# Mutations in a minibinder against the molecular chaperone Tir

The starting design is a 65-residue minibinder that lays a short strand and a helix against its target, the molecular chaperone Tir from Burkholderiaceae.

Target sequence: MNVSKGFKDAFDRLIGEFGASIGIPDLEFDEDGLCHIRIDDSYPITFRRDDERYRLSTIGLISDSLPASLDSDFVHDILVANIAPLREDGPAIGVEPTSGTVVLYRNVPLSNLDMHSFQQMLGNFIELQKSWVDRFLEQPFRAV

Starting binder: MYKIEKEPISVLSYAMLAVLSALFGLKDKKKLKKYYEENFEDSDEDEDDPFYKRVKKKFKKILKQ

Co-folded model of the target and the binder:
């Protein structure tokens, strides 16, 4: 009998085992397929299960809004960073056009994730998220 | 090494809720509606900031989907 103990599928197993490893035993995807965490009191991250493409999306808040102005060197750095998904399913920065919210996101096939690779992916994601948050805070939001 | 906490739905960042609703069409929009009422609804007066007006219009559109 190949029933996983207490988990319905591989998405639920991954998030449940992650939760257990960090002392949050009730970590689970909600009815919208979302799981929300906060890192170091300051960095919101949401996981989304994508059953249609069998992948995990990781979405991190960078900024509530796009800055009033972005210098050209900063725009260039964003564009350079956004080549990463073509190489290794790496993360990218986007602005959601309806909300104006800036997010970091990464899509990884669930077949490529076990607990070790998930934790390594998440650690790399958090460090990049923190770095972009700091850089966006340096931009002039209130100069106008 | 990181302090990791479950983010209760009751304190989810409203910016995150807005972007997730726009991207994925959340079934329960009560928190986004509350955020809109607290930050935009009582400012029905003209605002000079074009960015503020655009953001307010976009949240209103999301809530009506």
């Amino acid at each position: 009998m190949n029933v996983s103990k207490g988990f319905k599928d591989a998405f639920d197993r991954l998030i449940g085992e992650f939760g257990a490893s960090i002392g949050i035993p009730d970590l689970e995807f909600d009815e919208d397929g979302l799981c929300h965490i906060r890192i170091d009191d300051s960095y919101p991250i949401t996981f989304r299960r994508d059953d249609e493409r069998y992948r995990l999306s990781t979405i991190g808040l960078i900024s509530d809004s796009l800055p009033a102005s972005l210098d050209s060197d900063f725009v260039h750095d964003i564009l350079v960073a956004n080549i990463a998904p073509l190489r290794e399913d790496g993360p990218a920065i986007g602005v959601e056009p309806t909300s104006g919210t800036v997010v970091l996101y990464r899509n990884v096939p669930l077949s490529n994730l076990d607990m070790h690779s998930f934790q390594q992916m998440l650690g790399n994601f958090i460090e990049l998220q923190k770095s972009w948050v700091d850089r966006f805070l340096e931009q002039p939001f209130r100069a106008v | 090494m990181y302090k990791i906490e479950k983010e209760p739905i009751s304190v989810l960042s409203y910016a995150m809720l807005a972007v997730l609703s726009a991207l994925f069409g959340l079934k329960d929009k009560k928190k986004l509606k509350k955020y809109y009422e607290e930050n935009f609804e009582d400012s029905d007066e003209d605002e000079d900031d074009p960015f503020y007006k655009r953001v307010k219009k976009k949240f209103k559109k999301i809530l009506k989907q």

Binder residues K3, E5 and E7 form backbone hydrogen bonds with target D40, R38 and H36, while binder Y2 and I4 rest on target isoleucines. The first helix crosses the target's sheet, setting binder M16 against target I45, I59 and L61, and the following loop reaches target D32. All structures and outcomes here are computed predictions, not measurements.

## V19A/V55H

Binder V19, in the first helix, touches target E96, T101 and V103; V55, in the third, has no stable contact. Per the model, the pair probably boosts affinity, and this variant becomes the current lead. A19 gives up target V103, the backbone of binder A15 gains a hydrogen bond to target T101, and H55 grazes target D64. The smaller alanine may let the helix settle, although neither mutation is tested alone.

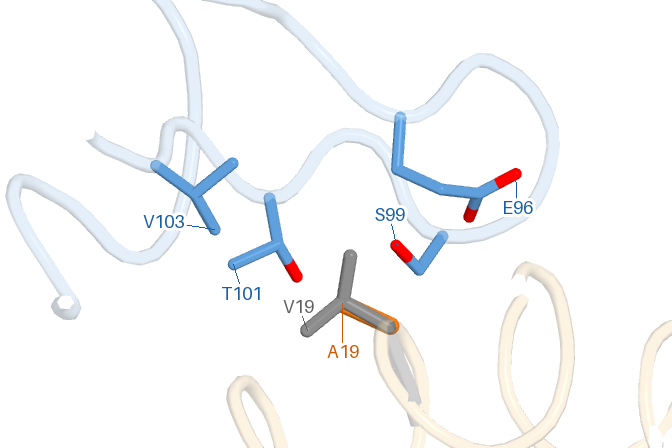
V19A beside target E96, T101 and V103, with the old side chain gray, the new one orange and target residues blue. Here and below, any dashes link polar atoms that lie close in one sampled model; the text counts only contacts that most of the models share.

## E7D/I62K

Binder E7 forms a salt bridge with target R38, and I62, in the third helix, touches target T98 and S99. With both mutations, affinity is expected to be about unchanged, so the lead stays. The shorter D7 preserves the bridge, whereas K62 leaves the interface, suggesting that its contacts are dispensable.

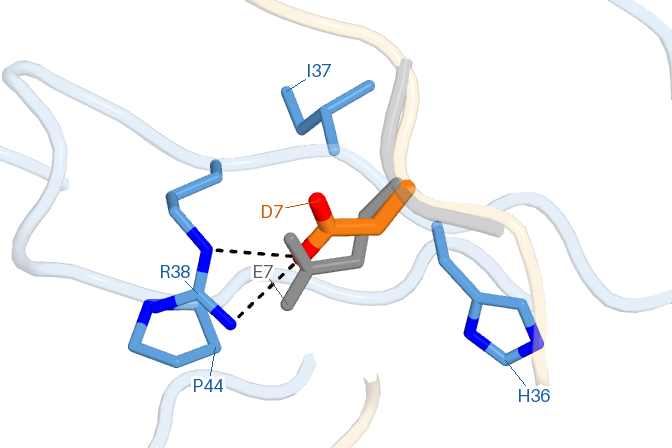
E7D near target H36, I37 and R38.

## L23F/K31L

Binder L23, in the first helix, lies against target E96; K31, in the second, has no lasting partner. Predicted binding trails that of the current lead. F23 adds target I59 and V103, but binder M16 and K27 lose packing against target G60 and D32, respectively. The ring may gain its contacts at its neighbors' expense.

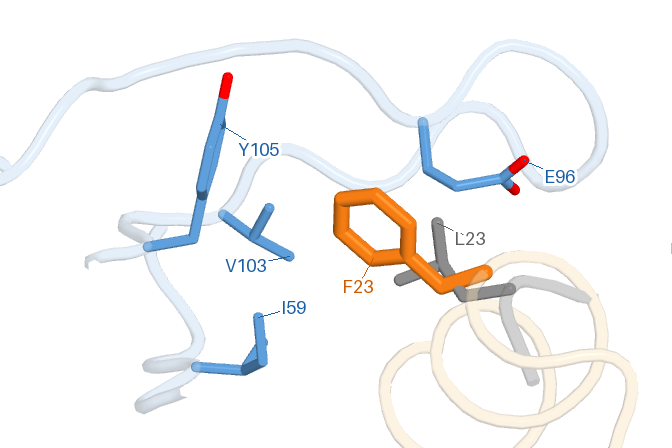
L23F among target I59, E96 and V103.

## V11W/A15S/A19Q

Binder loop residue V11 has no regular partner, A15 meets target D64 and T101, and A19 meets target E96 and T101. The model indicates that these mutations probably lower affinity greatly. The binder can no longer be placed reliably. Glutamine may crowd position 19, but the bulky tryptophan could also contribute.

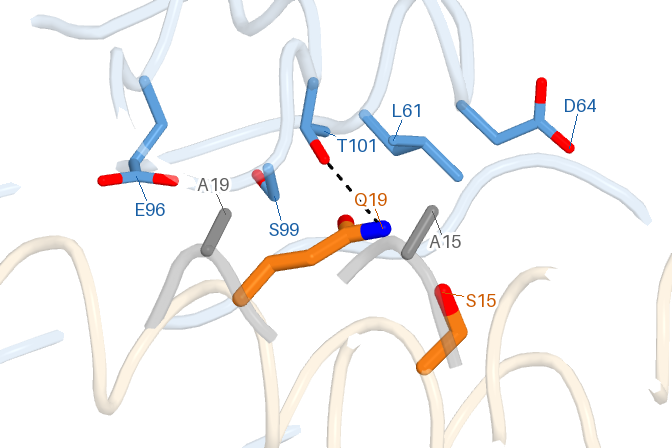
A19Q and A15S near target D64, E96 and T101.

## A19G/L23Y

Binder A19 and L23, a helical turn apart, both touch target E96. Once both are replaced, predicted affinity is far lower. No dependable bound structure emerges, so the cause is uncertain: glycine may destabilize the helix, and tyrosine may fit poorly against the sheet.

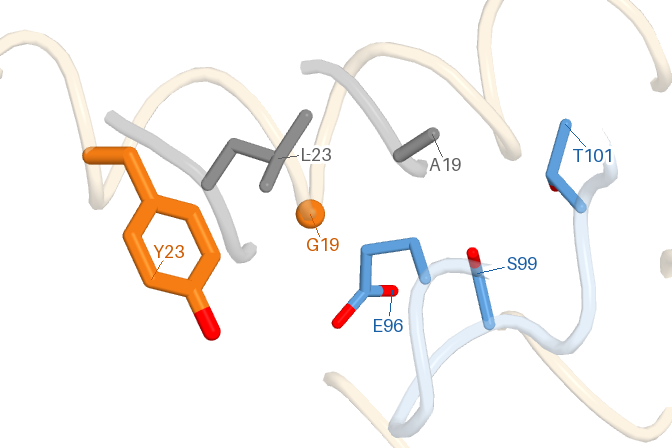
A19G and L23Y, superimposed on the earlier pose, near target E96, S99 and T101.

## E7L/A22W

Binder E7 lies along target H36, I37 and R38, and A22, in the first helix, touches target E96. Modelled binding falls short of the current lead's. L7 keeps the backbone hydrogen bond but cannot form the salt bridge. W22 extends to target P97 and T98, while binder L23 loses target E96 and binder K27 loses its hydrogen bond to target D32. These losses may outweigh the added surface.

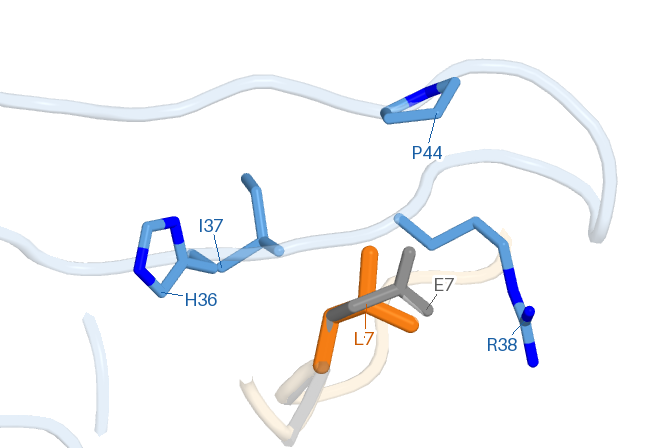
E7L beside target H36, I37 and R38.

## E5L/I62L

Binder E5 pairs with the backbone of target R38, close to the similarly charged target D41; binder I62 meets target T98 and S99. Per the model, the mutations probably leave affinity much the same, and they are not kept. L5 retains the pairing and removes the like charge, while L62 holds only T98. Any repulsion appears minor, or its relief is offset.

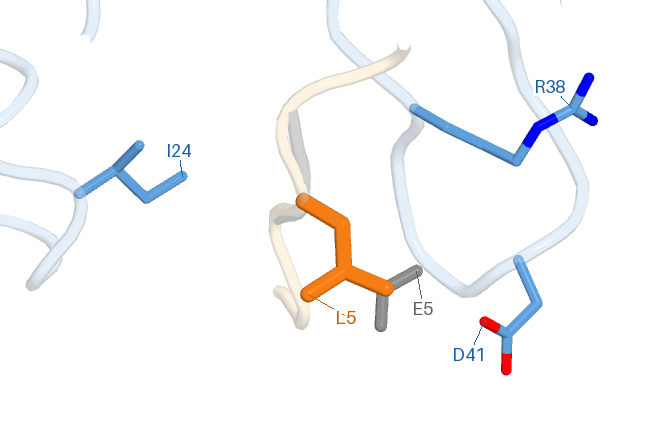
E5L near target I24, R38 and D41.

## A22I/L26K

Binder A22 touches target E96, and loop residue L26 leans on target D32. With these mutations in place, affinity is predicted to drop. The new isoleucine still meets E96, but K26 loses D32 despite its complementary charge. Binder A15 also loses its hydrogen bond to target T101, so a shifted helix may share responsibility.

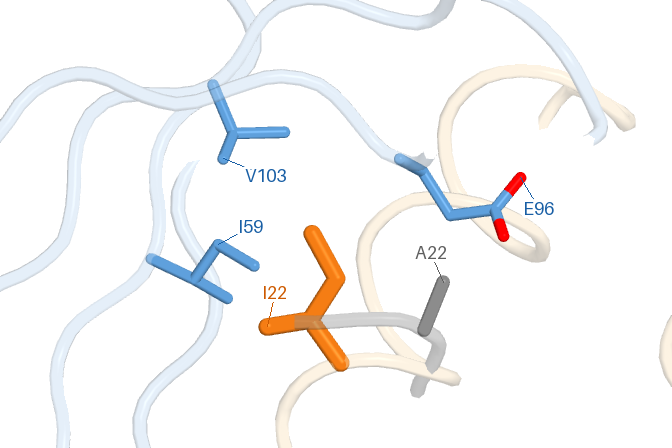
A22I near target I59, E96 and V103, with the old binder superimposed on the new pose.

## L12A/K27R/K61E

In the binder's loops, L12 touches target H36 and K27 hydrogen-bonds through its backbone to target D32; K61, in the third helix, has no stable contact. Computed binding is weaker than the current lead's. A12 no longer reaches H36, R27 only brushes D32, and E61 remains unengaged. Loosening both loops plausibly explains the decline.

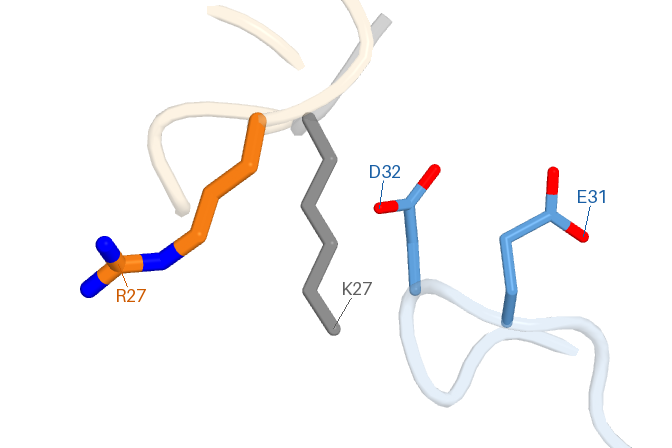
K27R beside target E31 and D32.

## A19H/L20Y

Binder A19 faces target E96 and T101, and its neighbor L20 rests on target T46. According to the model, this pair probably reduces affinity sharply. The variant has no trustworthy docked arrangement. Two adjacent rings may be too large for the space between helix and sheet.

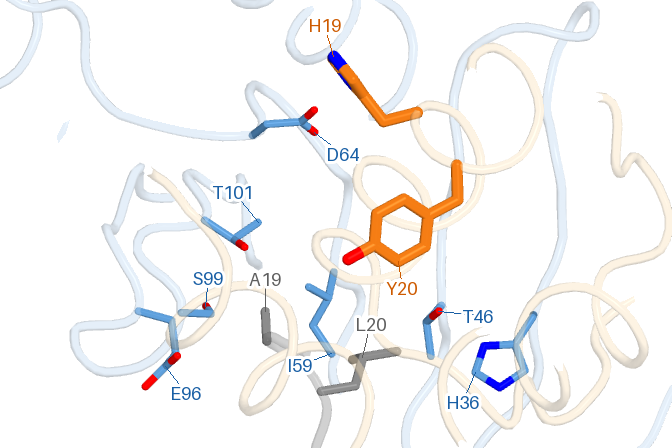
A19H and L20Y, overlaid on the earlier pose, near target T46, E96 and T101.

## E7L/I9F/D28N

Among the binder's loop residues, E7 bridges to target R38, I9 has no persistent contact, and D28 grazes target E31. Once all three are mutated, affinity is expected to be higher, making this variant the current lead.

N28 hydrogen-bonds to target E31, and binder K31 gains a salt bridge with target D30. L7 keeps its backbone pairing without the salt bridge, and F9 skims target H36. Replacing a negative charge with an amide beside this acidic loop is a likely benefit, though the mutations are not separated.

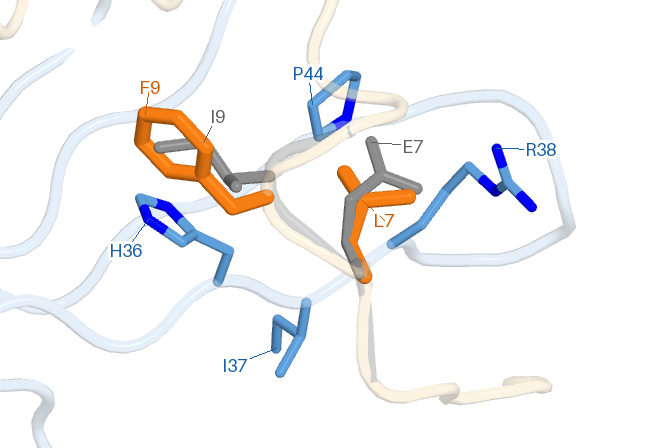
E7L and I9F near target H36, I37 and R38.

## I4L/L26F/N28L

Binder I4 nestles among target I22, I37 and I39, L26 touches target D32, and N28 bonds to target E31. Predicted binding falls far behind the current lead's. The new contacts cannot be assigned with confidence. Leucine cannot reproduce the asparagine side chain's hydrogen bond, and altered shapes at positions 4 and 26 may compound the loss.

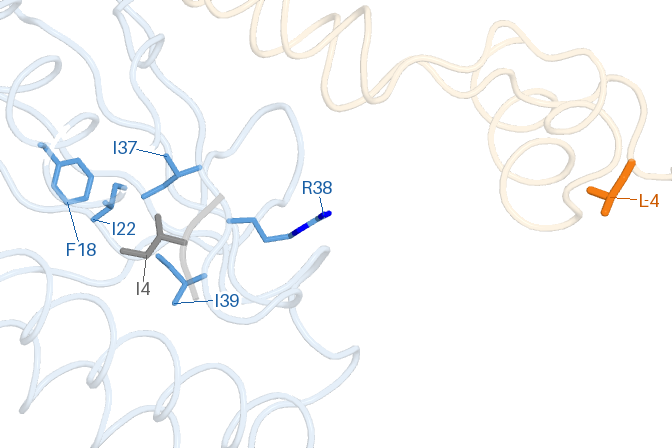
I4L, overlaid on the earlier pose, among target I22, I37 and I39.

## F9Y/A18L/N28D

Binder F9 lightly touches target H36, A18 in the first helix grazes target E96 and S99, and N28 bonds to target E31. Per the model, the combination probably lowers affinity. Y9 disengages and L18 only skims S99. D28 puts a negative charge beside E31, and the bridge from binder K31 to target D30 disappears, supporting the inference that this loop disfavors another acid.

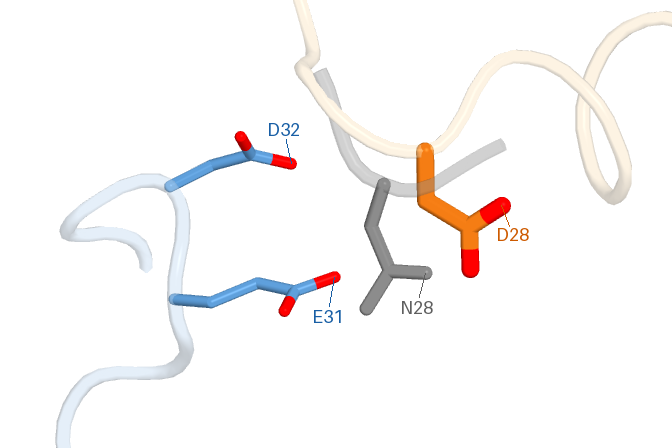
N28D beside target E31 and D32.

## E5I/L7V

Binder E5 and L7 pair with the backbones of target R38 and H36, and E5 now also forms a salt bridge with R38. With both replaced, expected affinity is much lower. No reliable binding mode is found. Losing the remaining acidic partner of R38 may matter, but the contacts do not establish a cause.

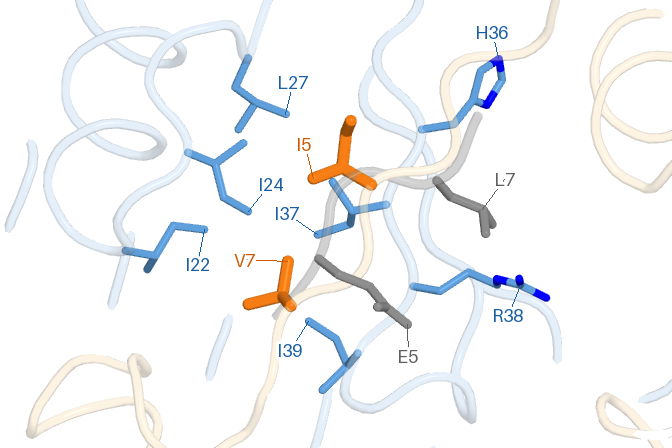
E5I and L7V along target H36, I37 and R38.

## A15S/K64S

Binder A15 touches target D64 and bonds through its backbone to target T101; K64, near the binder's end, has no steady partner. Modelled binding resembles that of the current lead, which is retained. S15 adds a hydrogen bond to target D64, perhaps merely replacing bonds to water, and binder S64 stays unengaged. This tolerance points toward V11W or A19Q in the earlier loss involving A15S.

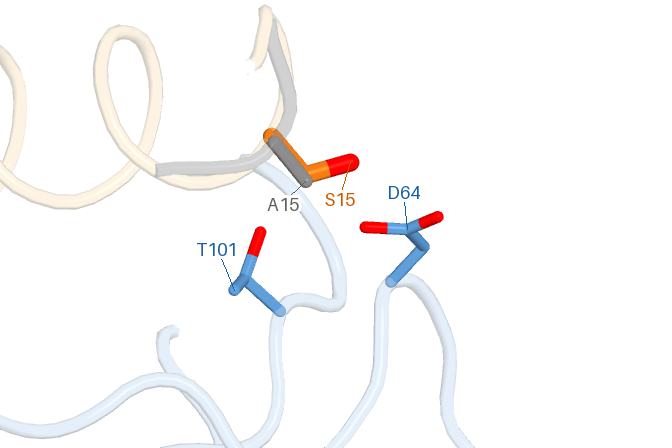
A15S beside target D64 and T101.

## A22W/K58I

Binder A22 touches target E96 and T98, while K58, in the third helix, now lacks a stable contact. The model suggests that the pair probably raises affinity, and it is carried forward. W22 lies against target E96 and P97, and I58 meets target S99. Binder F24 and F51 gain target L34 and D64, respectively, although binder L23 loses E96.

Broader nonpolar coverage of this target loop may help. Since E7L/A22W fares worse on an earlier lead, the tryptophan's value may depend on context, or K58I may supply the gain.

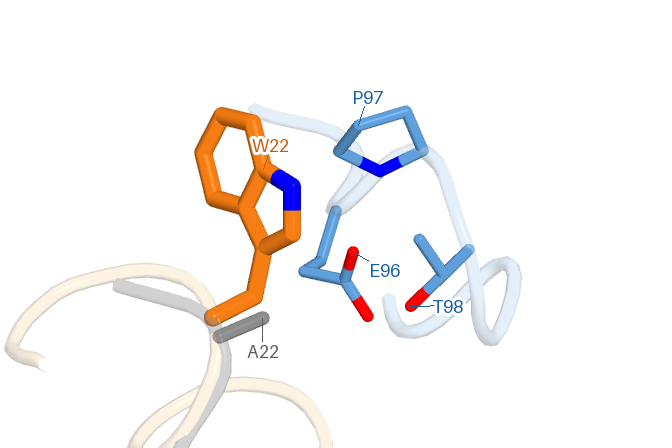
A22W near target E96, P97 and T98.

## S13P/L17V

Binder S13, just before the first helix, grazes target L61 and D64; L17, within that helix, has no regular contact. After these mutations, predicted affinity is lower. P13 rests against target P44 and L61 and V17 stays off the interface, so the contacts do not explain the decline. Valine's weak helix preference or proline's rigidity could contribute.

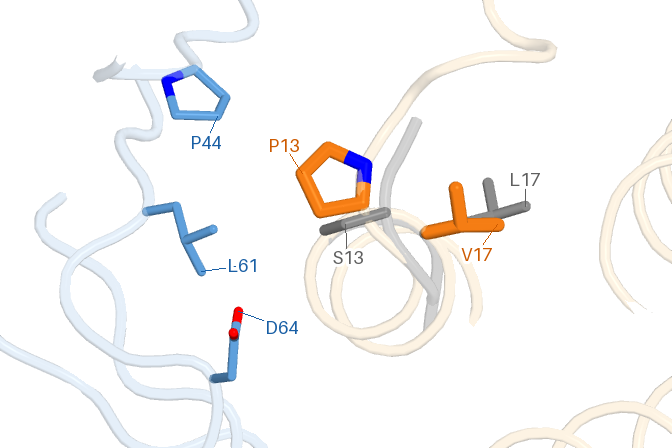
S13P and L17V near target P44, L61 and D64.

## E7L/I9F/V19A/A22W/D28N/V55H/K58I

The best design overall combines V19A/V55H, E7L/I9F/D28N and A22W/K58I. Its predicted binding far exceeds that of the starting design, and its interface is modelled with confidence.

Final binder: MYKIEKLPFSVLSYAMLAALSWLFGLKNKKKLKKYYEENFEDSDEDEDDPFYKRHKKIFKKILKQ

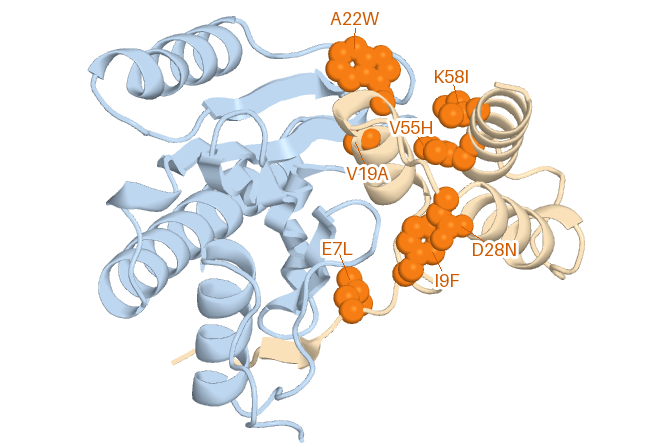
The final complex, with the target pale blue, the binder pale orange and side chains that differ from the start as orange spheres.

The predictions favor a binder that pairs its backbone with the target through positions 3, 5 and 7, with Y2 and I4 covering target isoleucines and K3 and K6 meeting target D41 and D26. Position 7 accepts an acid or leucine, depending on context, but every lead keeps an acid at 5 or 7 for target R38.

Along the first helix, they favor small residues at 15 and 19, particularly alanine at 19, with hydrophobic M16, L20 and F24 against the sheet. Tryptophan at 22 together with isoleucine at 58 suits the target surface from E96 to S99. In the loops, leucines at 12 and 26 maintain contact, while a neutral amide at 28 and a nearby lysine at 31 complement target D30 and E31.

The predictions argue against glycine, glutamine or histidine at 19, an acid at 28, and the combination E5I/L7V. Added contacts alone do not ensure a gain, and because every variant carries several mutations, these single-position preferences remain inferences.